User: I have a nanobody and its target, late endosomal/lysosomal adaptor and MAPK and MTOR activator 5 from Caenorhabditis, possibly just one domain of it.

Target: MEAKLNQNIQKMMTHVGANGVCVADINGLPMISKGNLDSRIAASSTLMMSDARNFSNSTKNENPIITLHSTNGSKLTIVNKLGETVTLHSK

Starting binder: QVQLAESGGGLVQPGGSLRLSCSASGGTYSILFMGWYRQAPGKQRELVASILWYDDTFTNYADSVKGRFTISRDNVEKRVYLEMNNLKPEDTAVYYCNANTLYGEYWGQGTQVTVSS

Predicted structure:
């Protein structure tokens, strides 16, 4: 499981071109971080995803996608996959 | 868990166009990103194009296909496309659809693209 996680996150870095990736478990604890994102972002990203669910309509229970755009043109994307929070940095 | 089916391959003349389609089924909510790969006889499988499942502005292309190939997705139909224009004989290969989750990697069976006069 952990080896496959590492392989797939590395593939995301190299084949999709992410500059950094951080994966947090359901409790917001870091599972892996690569590139220009370090493990300290895990708790913040998890909290943001938890709060963002408050915008969900009661008739649909879908996890939102959070995108933060920097003034320098870079982007953070935060998604939830089966309880785990994935944060991706792009150029 | 994720199942992939490619379609759209065939024989085409140099300069022609094809559109490949990849249909995803099963645990599609778990997909993080998808891509198209190709393998020509005697060569290793290589990345052609990739796309994030939830953000279609996040794409990547092999240098050899930039400006000619376009990857896109259809969220409603759970499909990923590869639009191939200005095809060249060196594009001849079996093209594979690929889907990636946090813990899994899934491949289609491949579709043959042949560019020949």
């Amino acid at each position: 499981m952990e080896a496959k996680l590492n392989q797939n996150i590395q593939k995301m870095m190299t084949h999709v071109g992410a500059n950094g990736v951080c994966v947090a478990d359901i409790n917001g604890l870091p599972m892996i971080s690569k590139g220009n994102l370090d493990s300290r972002i895990a708790a913040s990203s998890t909290l943001m995803m938890s709060d963002a669910r408050n915008f969900s309509n009661s008739t649909k229970n879908e996890n939102p996608i959070i995108t933060l755009h920097s003034t320098n043109g870079s982007k953070l994307t935060i998604v939830n996959k089966l309880g785990e929070t994935v944060t991706l940095h792009s150029k | 868990q994720v199942q992939l089916a490619e379609s759209g391959g065939g024989l085409v003349q140099p300069g022609g166009s094809l559109r490949l389609s990849c249909s995803a089924s099963g645990g599609t909510y778990s997909i993080l990103f998808m891509g198209w790969y190709r393998q020509a006889p005697g060569k290793q499988r290589e990345l052609v194009a990739s796309i994030l499942w939830y953000d279609d502005t996040f794409t990547n292309y092999a240098d050899s296909v930039k400006g000619r190939f376009t990857i896109s997705r259809d969220n409603v139909e759970k499909r990923v496309y590869l639009e191939m224009n200005n095809l060249k004989p060196e594009d001849t290969a079996v093209y594979y659809c690929n889907a990636n989750t946090l813990y899994g990697e899934y491949w289609g069976q491949g579709t043959q693209v042949t560019v020949s006069s």

Numbering each chain sequentially, with no antibody scheme, how does the binder sit?

Reply: All structures and binding outcomes here come from computation, not measurement. The binder's CDR3 lies along the target's helical Leu5, Asn8 and Lys11 and reaches its Glu84. CDR1 covers target Met12 and Lys81, CDR2 meets the strands around target Lys75 and Leu88, and the framework holds target His15.

User: What happens to affinity when p.Phe33Ile and p.Tyr103Trp enter the binder?

Reply: Predicted affinity falls. In CDR1, Ile33 keeps target Met12 and Val16 but misses Lys11, which the phenylalanine reached. In CDR3, Trp103 still hydrogen-bonds to target Glu84 but shifts its packing from that residue to Met31. Either substitution could be responsible, and the starting design remains the current lead.

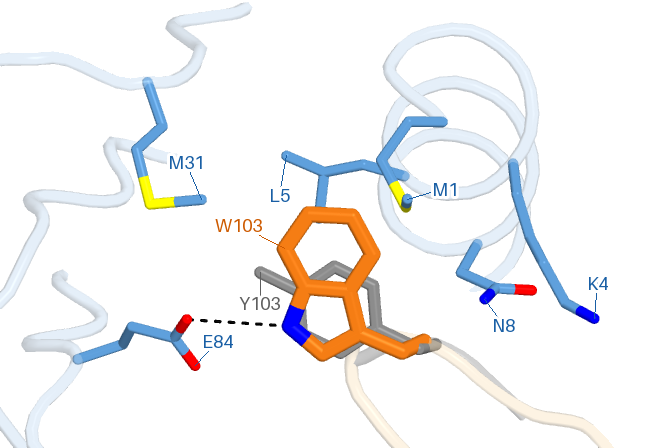
Binder p.Tyr103Trp near target Met1, Leu5, Met31 and Glu84, with the old side chain gray, the new one orange and target residues blue. Only one of the repeated predictions is pictured each time, with dashes for its possible hydrogen bonds; the text follows the consensus of the predictions, so the two can differ.

User: Do p.Leu52Tyr and p.Tyr54Ala tend to improve or spoil binding?

Reply: They tend to improve it in the predictions, and this variant becomes the current lead. In CDR2, Leu52 touched only target Leu88, whereas Tyr52 adds Met12, Val16 and Thr77. Ala54 keeps target Ile65 but gives up Thr77, Val79 and Lys81. Removing one ring may make room for the other, though their contributions cannot be separated.

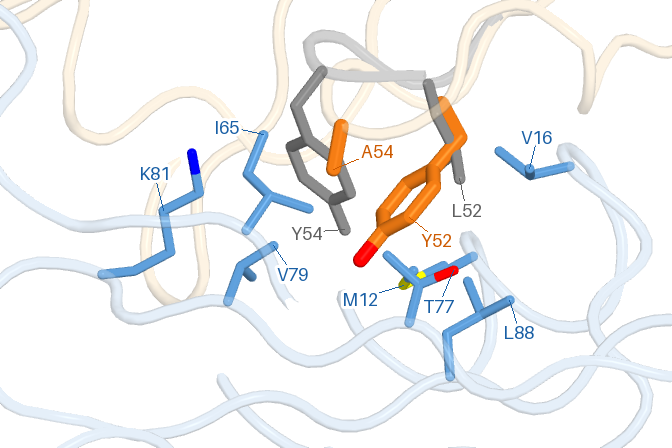
Binder p.Leu52Tyr and p.Tyr54Ala near target Met12, Val16, Ile65, Thr77 and Leu88.

User: True or false: with p.Phe33Ala, the binder no longer binds as well as the current lead.

Reply: True, it is predicted to bind less well. The phenylalanine covered target Lys11, Met12 and Val16, while alanine only grazes the last two. Binder Asn98 and Asn100 also lose their hydrogen bonds to target Lys11, so the ring may support neighbouring polar contacts too.

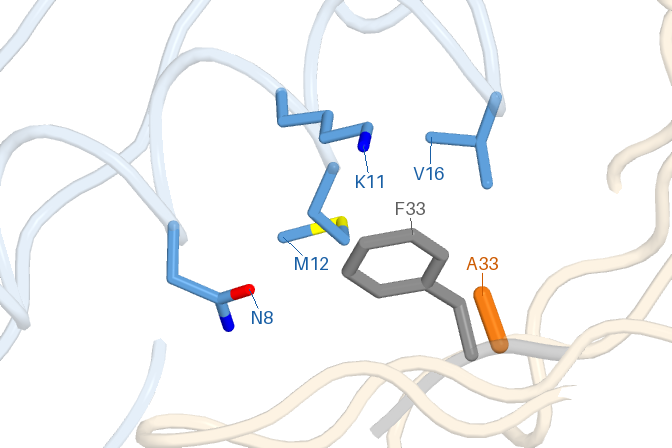
Binder p.Phe33Ala near target Lys11, Met12 and Val16.

User: Is p.Ala54Val with p.Tyr103Asp a favourable change?

Reply: No, it is predicted to be strongly unfavourable, with no reliable placement of the binder. Ala54 sat against target Ile65, and Tyr103 against target Met1, Leu5 and Glu84. Aspartate could repel that glutamate, but valine's extra bulk may also matter.

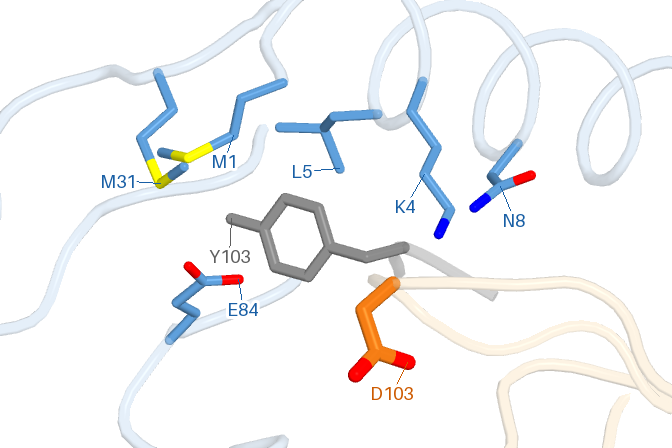
Binder p.Tyr103Asp near target Met1, Leu5 and Glu84.

User: Do p.Met34Ala and p.Thr101Ser make it bind better?

Reply: Yes, predicted binding goes up, and both are carried into the current lead. Position 34 in CDR1 has no lasting target contact either way, and Ser101 in CDR3 keeps threonine's backbone hydrogen bond to target Asn8. Binder Ser50 gains target Val16 and binder Ser30 loses target Leu82, but the contacts don't really explain the gain.

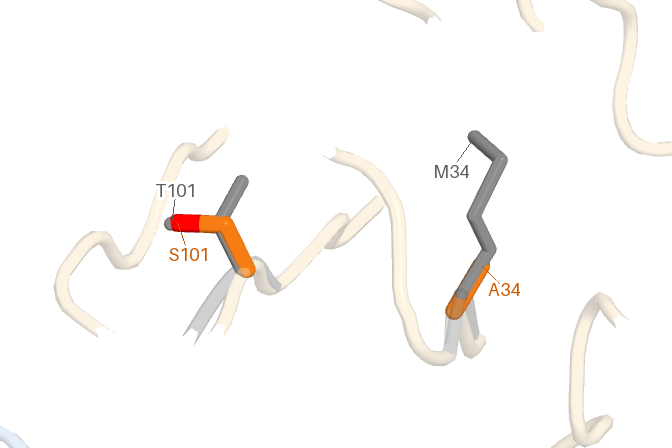
Binder p.Thr101Ser and p.Met34Ala, with no target residue near enough to draw.

User: How does affinity respond to p.Tyr29Val and p.Leu32Glu?

Reply: Modelled affinity falls. In CDR1, Val29 rests on target Leu82 instead of making a backbone hydrogen bond to Lys81. Leu32 lay against target Met12, Lys81 and Val86, and glutamate keeps only Met12. A charge may suit this largely greasy patch poorly, though neither substitution is tested alone.

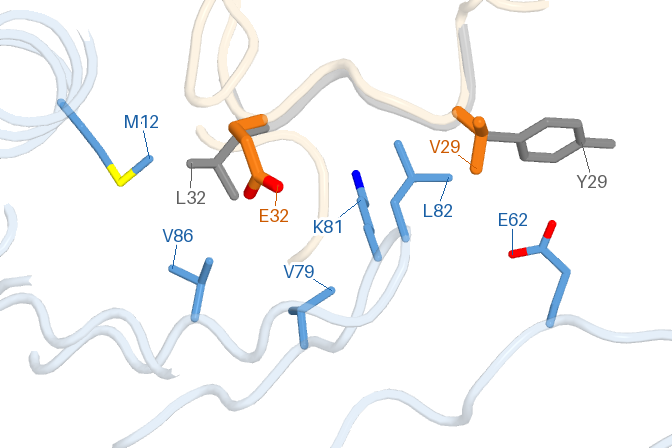
Binder p.Leu32Glu and p.Tyr29Val near target Met12, Lys81, Leu82 and Val86.

User: Would p.Asn100Asp and p.Leu102Ile help or harm binding?

Reply: They are expected to harm it badly, and no dependable pose emerges. In CDR3, Asn100 hydrogen-bonded to target Lys11, and Leu102 nestled among target Leu5, Val23, Glu84 and Val86. Isoleucine branches closer to the backbone and may fit that pocket poorly, but the aspartate could also be responsible.

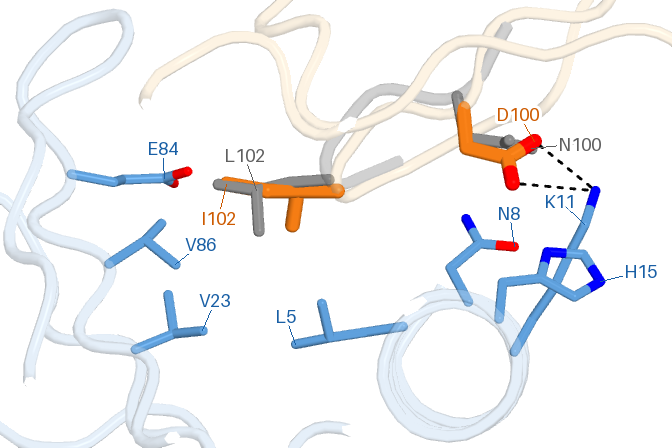
Binder p.Leu102Ile and p.Asn100Asp near target Leu5, Lys11, Val23 and Val86.

User: True or false: p.Asn98His leaves binding weaker than the current lead's.

Reply: True, the prediction is weaker. Asn98 in CDR3 hydrogen-bonded to target Lys11, while histidine merely brushes Lys11 and His15. The ring probably cannot present an acceptor where the lysine needs one.

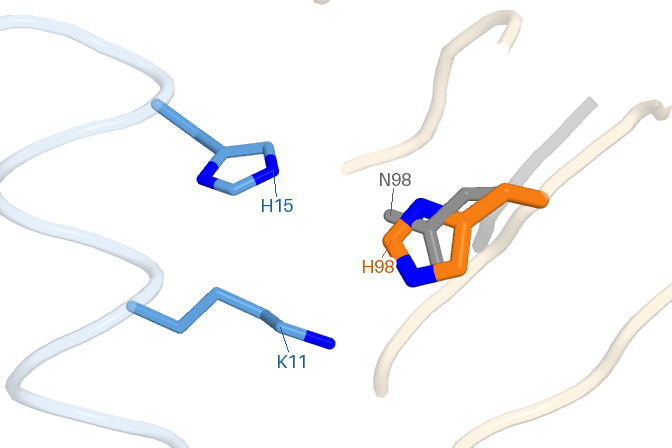
Binder p.Asn98His near target Lys11 and His15.

User: Is p.Tyr103Leu favourable?

Reply: No, it is computed to be unfavourable. Leucine keeps target Leu5 and reaches Met1 and Lys4, but loses tyrosine's packing and hydrogen bond with Glu84. Hydrophobic contact alone seems not to replace a ring with a polar tip.

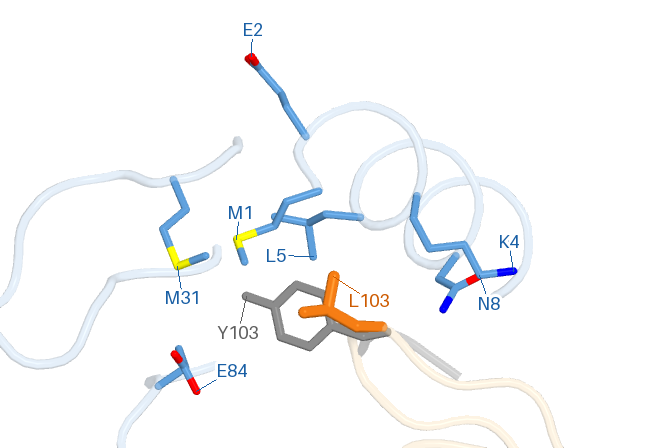
Binder p.Tyr103Leu near target Met1, Lys4, Leu5 and Glu84.

User: Does it bind better with p.Leu32Lys and p.Phe58Leu?

Reply: No, predicted binding is far worse, and the pose is too uncertain for reading new contacts. Leu32 occupied the patch by target Met12, Lys81 and Val86, while Phe58 in CDR2 spanned target Val16, Gly17, Ala18, Leu88 and Ser90. A lysine beside target Lys81 could be repelled, but the pair leaves the cause open.

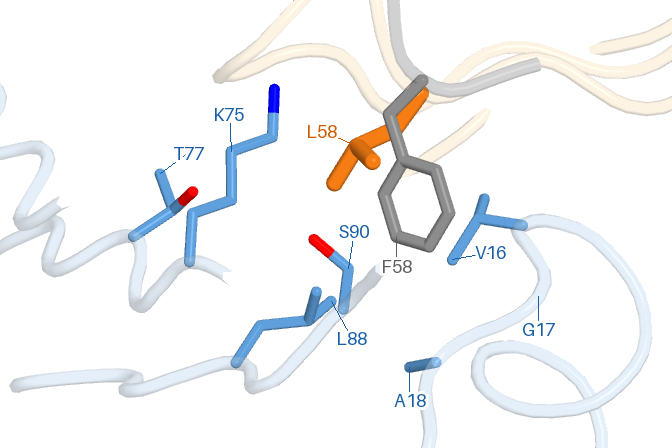
Binder p.Phe58Leu near target Val16, Ala18, Leu88 and Ser90.

User: What does p.Phe33Asn do to affinity?

Reply: Predicted affinity falls sharply. Asparagine keeps only target Met12, losing Lys11 and Val16. This is a larger drop than with alanine, plausibly because a polar amide both covers the hydrophobic surface poorly and is costly to take out of water.

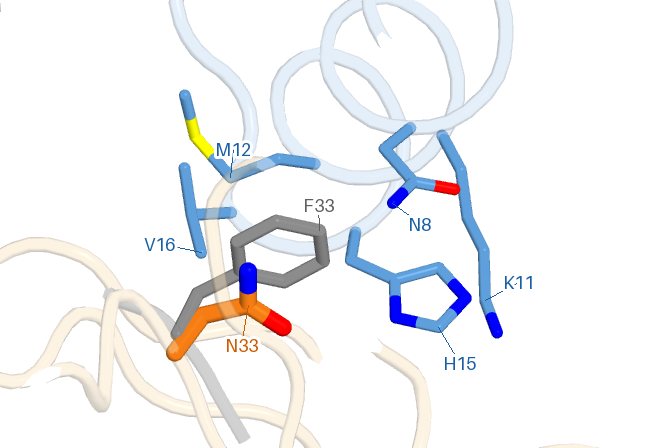
Binder p.Phe33Asn near target Lys11, Met12 and Val16.

User: Do p.Phe58Tyr and p.Tyr103Trp improve or spoil binding?

Reply: They tend to spoil it in the model. Tyr58 keeps target Leu88 and Ser90 but trades Val16, Gly17 and Ala18 for Lys75. Trp103 keeps tyrosine's contacts and adds target Met1 and Met31. Both variants with this tryptophan fare worse, which casts suspicion on it without isolating it.

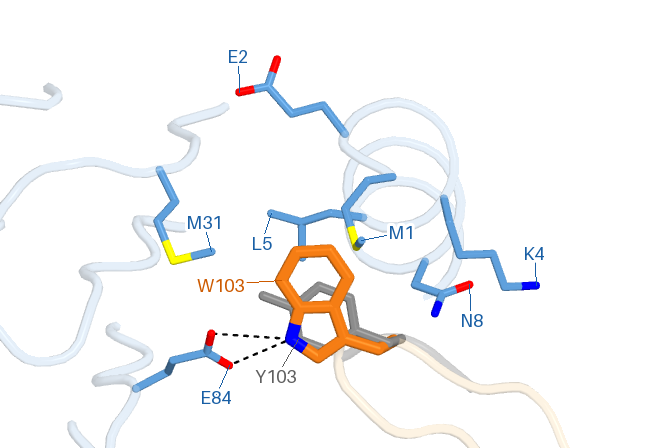
Binder p.Tyr103Trp near target Met1, Leu5, Met31 and Glu84.

User: True or false: with p.Asn100Glu and p.Tyr103Ile, it binds less well than the current lead.

Reply: True, far less well by prediction, and without a trustworthy pose. Asn100 hydrogen-bonded to target Lys11, and Tyr103 to target Glu84. Isoleucine cannot supply the latter bond, and glutamate may be too long for the former despite its complementary charge.

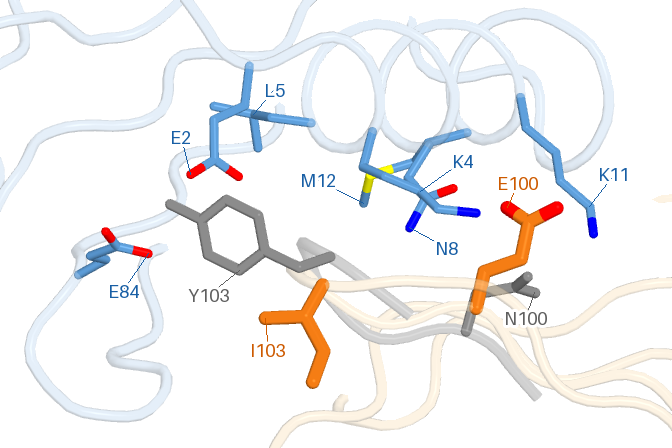
Binder p.Tyr103Ile and p.Asn100Glu, laid onto the earlier design's pose, near target Leu5, Lys11 and Glu84.

User: Are p.Tyr52Pro and p.Asp55Tyr favourable together?

Reply: No, the prediction is unfavourable. Pro52 touches only target Val16, where tyrosine met Met12, Thr77 and Leu88. Tyr55 gains packing on target Ile65, Thr77, Val79 and Leu88 but gives up aspartate's salt bridge to Lys75. That lost charge pair, or proline's constraint on CDR2, may outweigh the new packing.

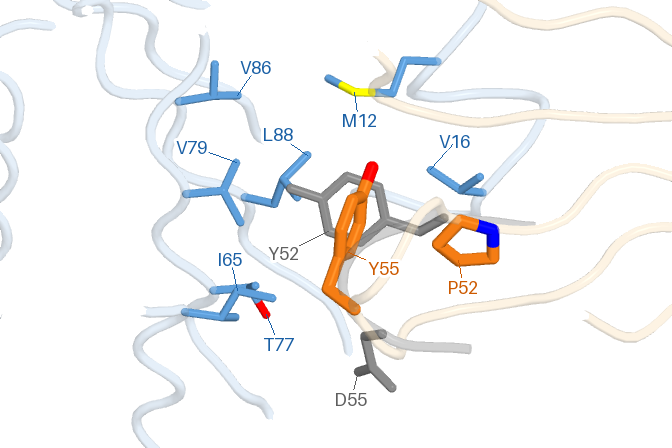
Binder p.Asp55Tyr and p.Tyr52Pro near target Val16, Ile65, Thr77, Val79 and Leu88.

User: Does p.Ser30Glu make it bind better?

Reply: No, predicted binding stays about the same, so the current lead stands. Ser30 in CDR1 only skimmed target Lys81 and Leu82. Glutamate leans on Leu82 without forming a salt bridge, which suggests a tolerant edge position.

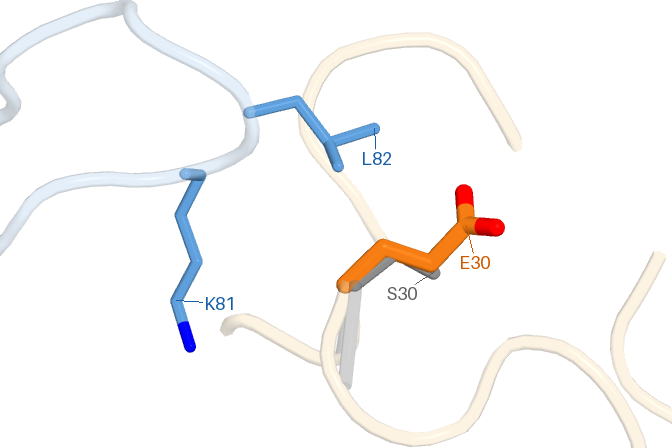
Binder p.Ser30Glu near target Lys81 and Leu82.

User: What happens to affinity with p.Tyr52Val and p.Asn98Glu?

Reply: Computed affinity holds steady, and neither is carried forward. Val52 loses tyrosine's packing and only grazes target Val16 and Leu88, while Glu98 turns the hydrogen bond with target Lys11 into a salt bridge. A loss and a gain may cancel, or both may matter little.

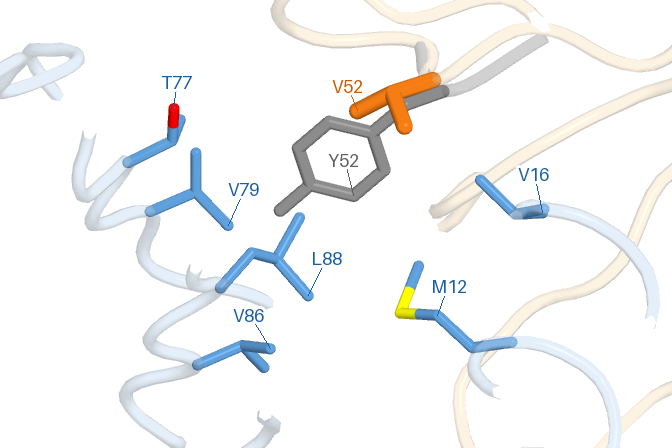
Binder p.Tyr52Val near target Met12, Val16, Thr77 and Leu88.

User: Do p.Tyr29Ala and p.Leu102Phe tend to help or hurt?

Reply: They are predicted to hurt severely. Ala29 loses the backbone hydrogen bond to target Lys81. Phe102 keeps leucine's contacts and adds target Ile9 and Lys81, while binder Leu32 loses target Val86. The ring may crowd the pocket, though alanine could contribute. More contacts need not mean a better fit.

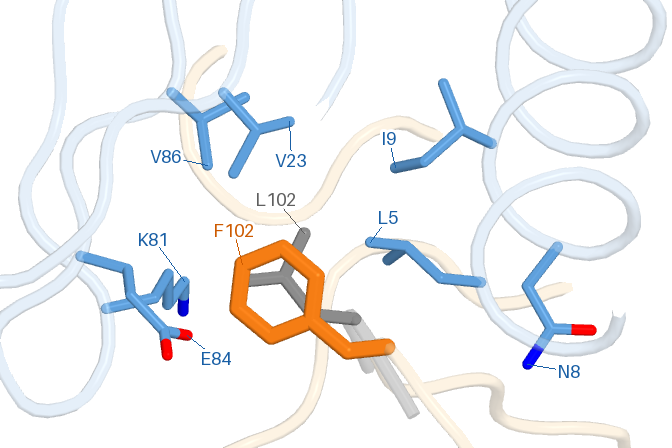
Binder p.Leu102Phe near target Leu5, Ile9, Val23, Lys81 and Val86.

User: True or false: with p.Phe58Ile, it no longer binds as well as the current lead.

Reply: False; it is predicted to bind better and becomes the current lead. Isoleucine keeps target Ser90 and gains Lys75, while leaving Val16, Gly17, Ala18 and Leu88. A compact, branched side chain may sit more comfortably by the strands, but the reduced contact doesn't itself explain the gain.

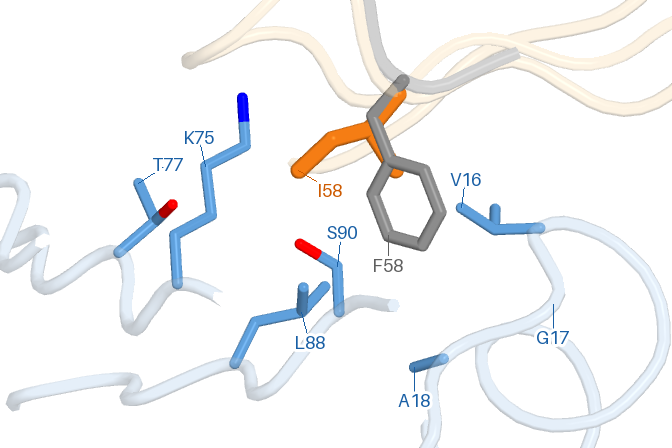
Binder p.Phe58Ile near target Val16, Lys75, Leu88 and Ser90.

User: Is p.Phe33Gly with p.Asn100Asp a favourable change?

Reply: No, it is modelled as strongly unfavourable. Gly33 loses the ring's hold on target Lys11, Met12 and Val16, and binder Tyr37 loses its hydrogen bond to target His15. Asp100 forms a salt bridge with target Lys11 in place of a hydrogen bond. The missing ring fits earlier losses, but Asp100 also appears only in much weaker variants.

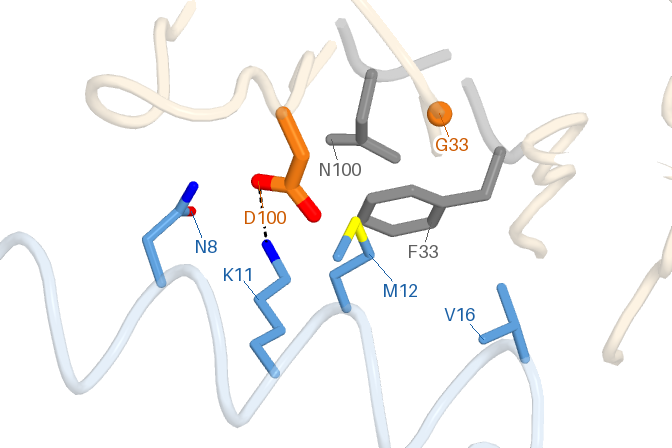
Binder p.Phe33Gly and p.Asn100Asp near target Lys11, Met12 and Val16.

User: Which design comes out best overall?

Reply: The one carrying p.Met34Ala, p.Leu52Tyr, p.Tyr54Ala, p.Phe58Ile and p.Thr101Ser. It is predicted to bind far better than the start, with a confidently modelled interface.

Final binder: QVQLAESGGGLVQPGGSLRLSCSASGGTYSILFAGWYRQAPGKQRELVASIYWADDTITNYADSVKGRFTISRDNVEKRVYLEMNNLKPEDTAVYYCNANSLYGEYWGQGTQVTVSS

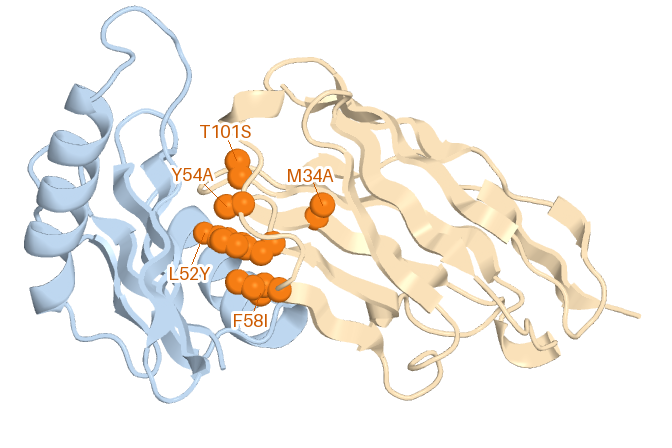
The whole final complex, with the target pale blue, the binder pale orange and side chains that differ from the start as orange spheres.

User: What does this target want from a binder?

Reply: The predictions favour phenylalanine at binder position 33, over target Lys11, Met12 and Val16, and tyrosine at 103, bridging target Leu5 and Glu84. On evidence from paired substitutions only, they also favour leucines at 32 and 102 against the hydrophobic surface around target Val86.

In CDR2, they favour isoleucine at 58 and the pairing of Tyr52 with a small Ala54. Ala34 with Ser101 helps for unclear reasons. The preferred polar contacts run from binder Asn98, Asn100 and Glu105 to target Lys11, from binder Asp55 and Thr57 to target Lys75, and from binder Tyr37, Ser50 and Asn60 to target His15, though several are untested.

The predictions argue against small or polar residues at binder position 33, histidine at 98 and leucine at 103. More tentatively, they disfavour charges at 32, acids at 100 and reshaping Leu102.